Side-chain replacements in a minibinder against a Biomphalaria C-type lectin domain-containing protein

The target was a C-type lectin domain-containing protein from Biomphalaria.

Target sequence: MKALVCTVCLLLLSIAHSQQINCSWALNNFRKAYFKASSCFNSTTYLLSKEDIFYYPSFGQAMCALAGGYLAEINTKQELDYVKNFVASQGSGFWAVMLGGTDEVQEGKWVNRYSGTPVVPFWYRTEPDDTIHQQNCQCMFKPYSWELGDIACVYNSKQDVGFLCEVESVN

Starting binder sequence: DLKFIIKILKNFLKKNGTNDKEFMIFFLKRIIKALKSMKNPDGEDKELIKELEKLINELKDDDDDDDDDDDDDFKFFLKRKKD

All structures and outcomes were computed predictions, and none was measured experimentally.

1. The first round made the binder replacements Leu9Gln, Glu22Lys and Phe23His. Leu9 had touched target Leu66, and Phe23 target Asn22, Trp25 and Ala26, while Glu22 had no steady partner. The combination was computed to be strongly unfavorable. The variant could not be placed reliably, perhaps because two hydrophobic contact residues had become polar.

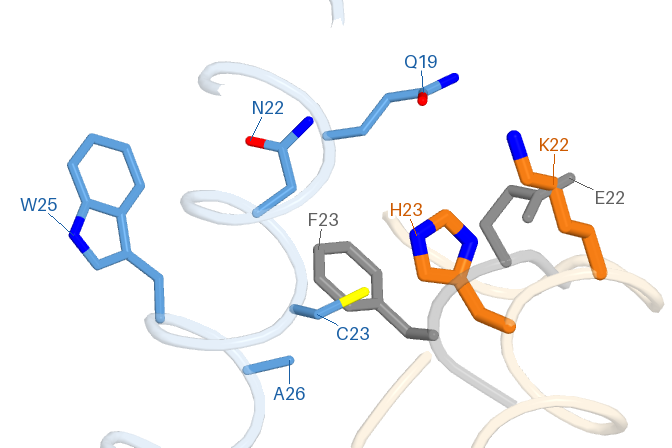
Phe23His and Glu22Lys (old side chains gray, new orange) are shown with target Asn22, Trp25 and Ala26 (blue). These views use one predicted model apiece and draw its polar contacts as dashes; the discussion ignores those that don't recur across predictions.

2. Ile31Thr altered a helix 2 contact with target Ala65 and Leu66, while Lys39Val and Asn40Tyr altered the binder loop beside target Val111 and Tyr114 to Gly116. This design was predicted to bind better and became the parent. Thr31 kept only target Ala65, but Tyr40 reached target Val105 and Gly116, and both loop residues gained backbone hydrogen bonds to target Arg113. Closer pairing of the loops probably helped.

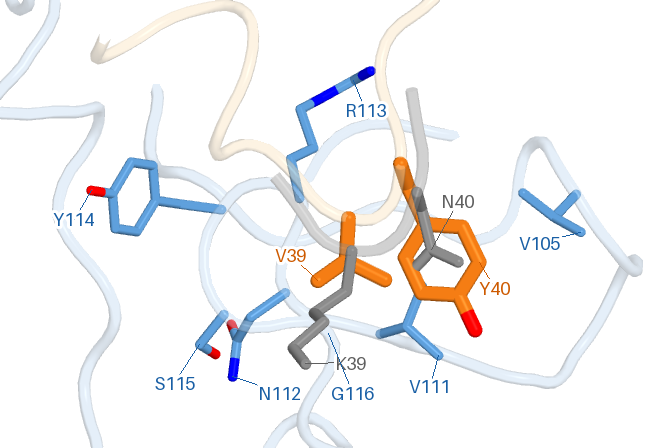
Lys39Val and Asn40Tyr are shown with target Val105, Val111 and Arg113.

3. Ile5Val, Leu9Phe and Asp42Trp followed. Ile5 had rested on target Phe59, Ala62 and Met63, Leu9 on target Leu66, and Asp42 near the like-charged target Glu104. The variant was predicted to bind worse. Trp42 found several partners, but Val5 lost target Met63 and binder Ile8 lost target Phe30, suggesting a less well seated helix 1.

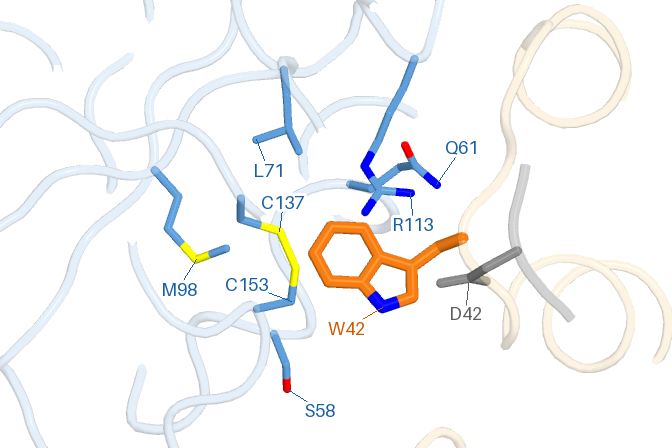
Asp42Trp is shown with target Gln61, Arg113, Cys137 and Cys153.

4. Phe4Tyr, Asn16Asp and Ser37Thr changed residues touching, respectively, target Tyr55 and Phe59, Trp25, and Tyr114. Together they were computed to be unfavorable. Asp16 gained a hydrogen bond to target Asn29, but Tyr4 only grazed target Phe59, possibly because its hydroxyl fitted the aromatic patch poorly.

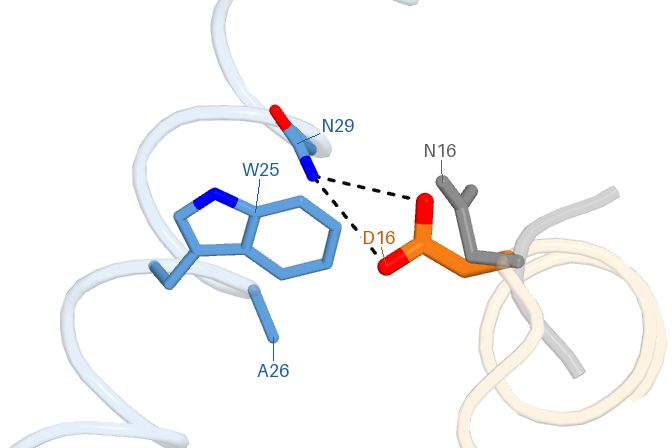
Asn16Asp is shown with target Trp25, Ala26 and Asn29.

5. This round combined Asn16Met, Phe23Glu, Phe27Ser and Glu44Gln. Phe23 had lain against target Asn22 and Trp25, and Phe27 against target Ala26, Phe30 and Leu66. Predicted binding was far worse. Met16 and Glu23 shifted to target Ala26, and Ser27 held no lasting contact. Removing both rings probably left hydrophobic surface uncovered.

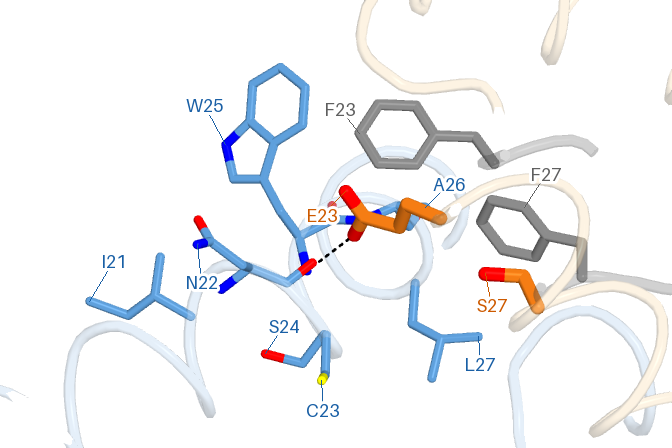
Phe23Glu and Phe27Ser are shown with target Asn22, Trp25 and Ala26.

6. Phe4Ser and Phe27Leu removed rings from target Phe59 and Phe30, respectively, while Leu35Gly and Met38Phe changed neighbors of target Gln61. The set was computed to be highly unfavorable. No dependable bound arrangement emerged; lost packing and a helix-weakening glycine were plausible causes.

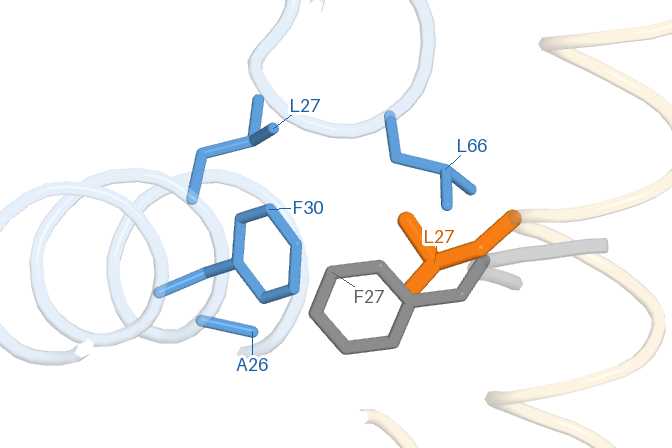
Phe27Leu is shown with target Ala26, Phe30 and Leu66.

7. Ile5Phe, Ile8Val and Asn11Glu in helix 1 accompanied Val39Ala. Ile8 had spanned target Phe30, Tyr34, Phe59 and Met63, and Val39 had covered target Ser115 and Gly116. The design was predicted to bind worse. Val8 touched only target Tyr34, and Ala39 kept its backbone bonds without the packing, so the shorter side chains may have left gaps.

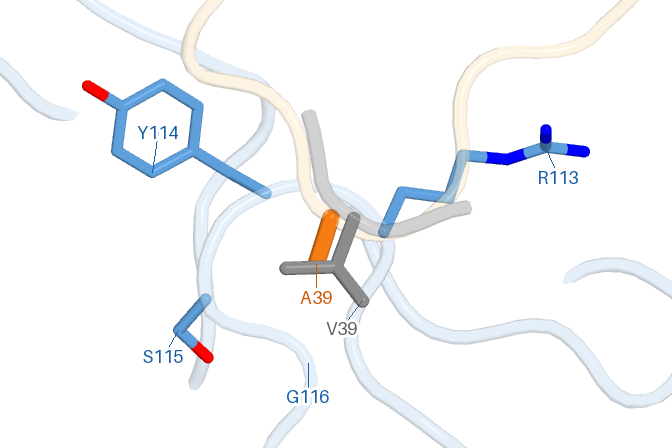
Val39Ala is shown with target Arg113 to Gly116.

8. Ile5Tyr, Phe12Val and Val39Ile came next, Phe12 having sat among target Asn29, Phe30, Ala33 and Tyr34. The computed effect was unfavorable. Ile39 preserved the loop contacts, but Val12 reached only target Ala26 and Phe30, and Tyr5 exchanged target Phe59 for Leu66. The cost therefore probably arose in helix 1.

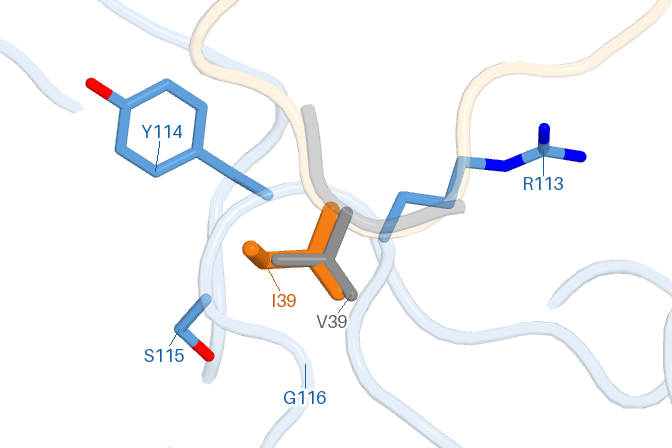
Val39Ile is shown with target Arg113 to Gly116.

9. Ser37Phe and Asp45Tyr enlarged residues touching target Tyr114 and Ser58, while Tyr40Val removed the ring covering target Val105, Val111 and Gly116. The variant was predicted to bind much worse. Val40 kept its backbone bond but packed against target Thr102 and Arg113 instead, and leaving the hydrophobic valines likely contributed.

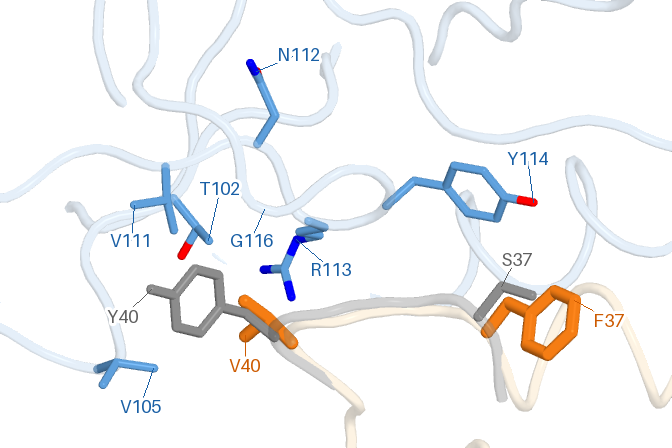
Tyr40Val and Ser37Phe are shown with target Val105, Val111 and Tyr114.

10. Leu9Phe, at the contact with target Leu66, joined Ser37Arg, Met38Lys and Tyr40His, where the old residues had met target Gln61, Val105, Val111 and Tyr114. These were computed to be very unfavorable. The binder's placement became uncertain, conceivably because the new positive charges repelled target Arg113.

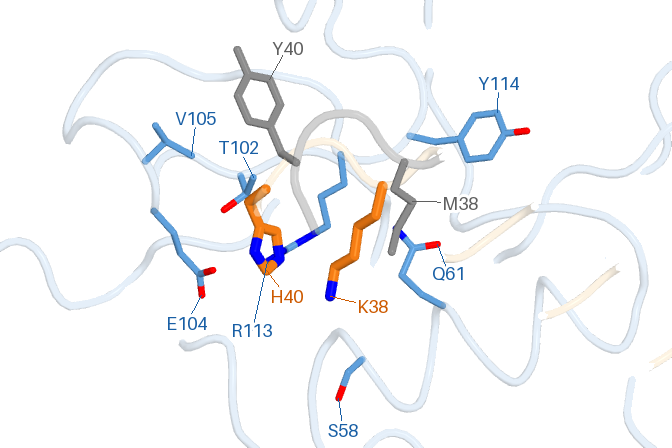
Tyr40His and Met38Lys, laid onto the parent's pose, are shown with target Gln61, Val105, Arg113 and Tyr114.

11. Phe12Tyr, Phe23Val and Phe27Glu changed rings lying along the target's helical stretch from Asn22 to Tyr34. Worse binding was predicted. Tyr12 hydrogen-bonded to the backbone of target Ala26, but Val23 disengaged and Glu27 merely brushed target Leu27. The new bond apparently could not offset the lost hydrophobic packing.

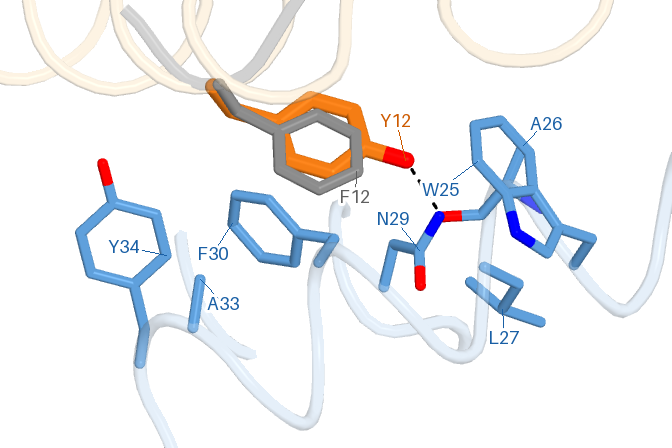
Phe12Tyr is shown with target Ala26, Asn29, Phe30 and Tyr34.

12. Phe4Met and Phe27Tyr revisited the contacts with target Phe59 and Phe30, and Asp42Asn removed the charge near target Glu104. Predicted binding was essentially unchanged, and the parent was retained. Met4 still touched target Phe59, while Tyr27 met target Cys23 and Leu27 and hydrogen-bonded to the backbone of target Leu66. Preserving a ring at position 27 may have made the change tolerable.

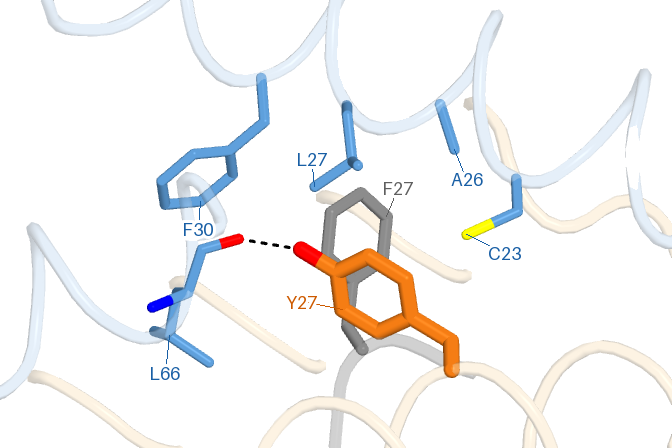
Phe27Tyr is shown with target Cys23, Leu27 and Leu66.

13. Asp1Met, Thr18Gln and Ser37Lys were introduced together. Asp1 had made a backbone hydrogen bond with target Tyr56, Thr18 had lacked a partner, and Ser37 had touched target Tyr114. The replacements were computed to be favorable and were carried forward. Met1 lay against target Phe59, Gln18 reached target Trp25, and Lys37 stayed on target Tyr114. Added nonpolar contact at the binder's N-terminus was one possible reason.

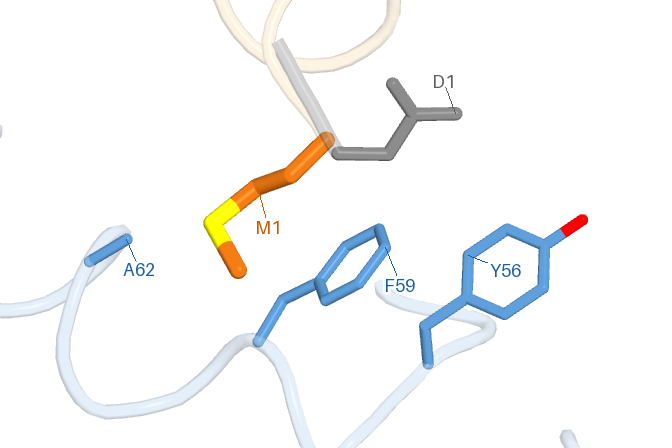
Asp1Met is shown with target Tyr56, Phe59 and Ala62.

14. Ile5Leu and Leu9Gln changed neighbors of target Leu66, while Phe26Leu and Phe27Ile removed rings from target Cys23, Ala26 and Phe30. The design was predicted to bind far worse than the new parent. Every new side chain made contact, but binder positions 8, 9 and 27 all lost target Phe30, which probably weakened the hydrophobic center.

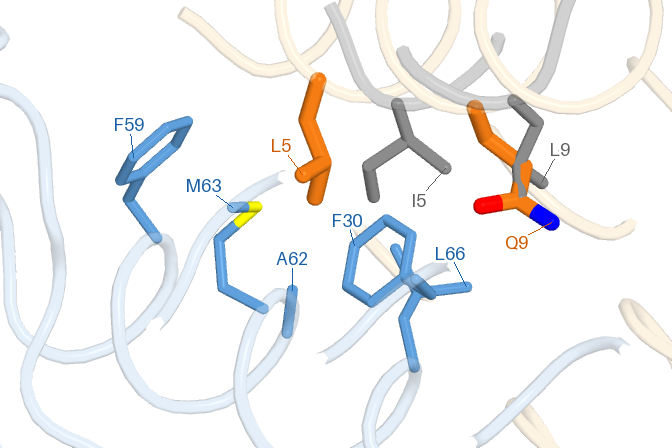
Ile5Leu and Leu9Gln are shown with target Phe30, Met63 and Leu66.

15. Ile5Leu, Ile8Thr, Glu22Ala and Asp42Trp were combined. The isoleucines had covered target Phe30, Tyr34, Met63 and Leu66, whereas the acidic residues had lain near target Gln19 and Glu104. The set was computed to be unfavorable. Thr8 kept the old partners and Trp42 packed extensively, so the contacts did not readily explain the result.

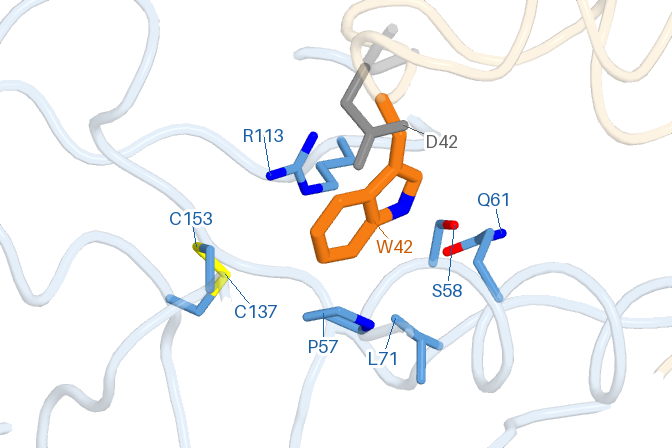
Asp42Trp is shown with target Pro57, Gln61, Arg113 and Cys137.

16. This round made Asn16Gln, Arg30Gln, Lys33Ser and Asp71Glu. Asn16 had touched target Trp25, Arg30 had skimmed target Leu27, Ala65 and Gly68, and the others lacked steady contacts. The variant was predicted to bind better and became the parent. Gln16 hydrogen-bonded to target Asn29, while Gln30 settled on target Leu27 and Gly68 and bonded to the backbone of target Leu66. Gln30 seemed the likelier contributor, since bonds to target Asn29 had also appeared in unfavorable rounds.

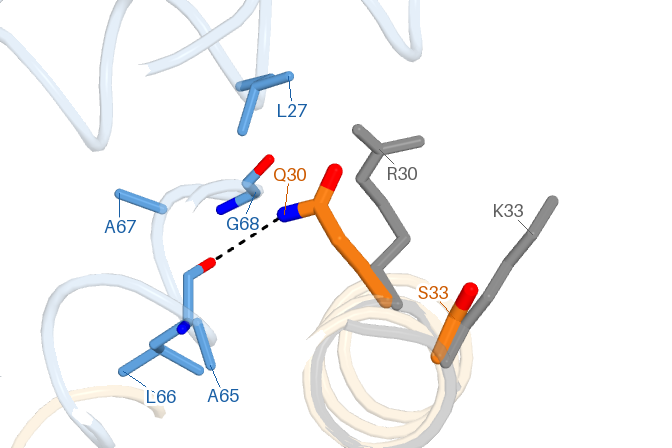
Arg30Gln and Lys33Ser are shown with target Leu27, Leu66 and Gly68.

17. Leu9Met, Met38Ile and Asp45Val followed. Leu9 had touched target Leu66, Met38 target Gln61, Arg113 and Tyr114, and Asp45 had just reached target Gln61. The computed effect was strongly unfavorable. All three positions kept their partners, leaving the size of the loss unexplained, although some helix 1 contacts shifted.

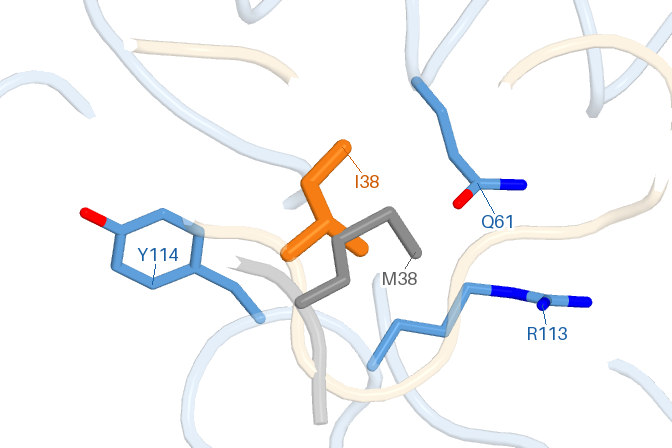
Met38Ile is shown with target Gln61, Arg113 and Tyr114.

18. Phe12Tyr and Phe27Leu altered the rings flanking target Phe30, and Leu35Met a contact with target Ala65. Much worse binding was predicted. Tyr12 again bonded to target Ala26 while leaving target Ala33 and Tyr34, Leu27 had no stable partner, and Met35 moved to target Ala62. Hydrophobicity alone seemed insufficient at position 27.

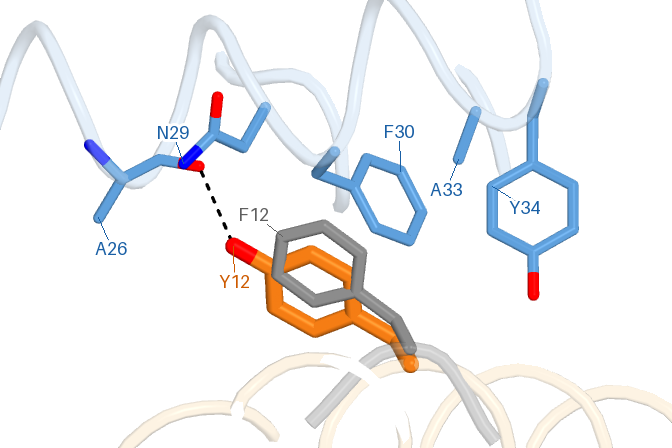
Phe12Tyr is shown with target Ala26, Phe30, Ala33 and Tyr34.

The best design combined the replacements of rounds 2, 13 and 16. Its interface was modelled with confidence, and it was predicted to bind far better than the starting binder.

Final binder sequence: MLKFIIKILKNFLKKQGQNDKEFMIFFLKQTISALKKMVYPDGEDKELIKELEKLINELKDDDDDDDDDDEDDFKFFLKRKKD

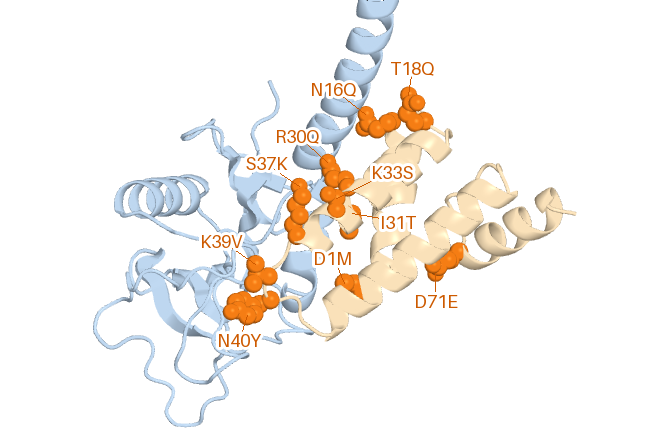
The final complex is shown with the target pale blue, the binder pale orange and side chains differing from the start as orange spheres.

Because replacements always came in groups, preferences at single positions remained inferences. The predictions favored a hydrophobic binder face of Met1, Phe4, Ile5, Ile8, Leu9 and Phe12 over target Phe30, Tyr34, Phe59, Met63 and Leu66. In helix 2 they favored aromatic rings at positions 23, 26 and 27 against target Cys23, Ala26, Leu27 and Phe30, with a neutral Gln30 bonding to the target backbone. In the binder loop they favored Met38, then Val39 and Tyr40 pairing with the target backbone at Arg113 and Tyr114, the Tyr40 ring covering target Val105 and Val111. They disfavored sets that exchanged the rings at binder positions 12, 23, 27 or 40 for smaller or charged groups, altered binder Ile5, Ile8, Leu9 or Met38 even conservatively, or placed tryptophan at position 42, despite its added contacts.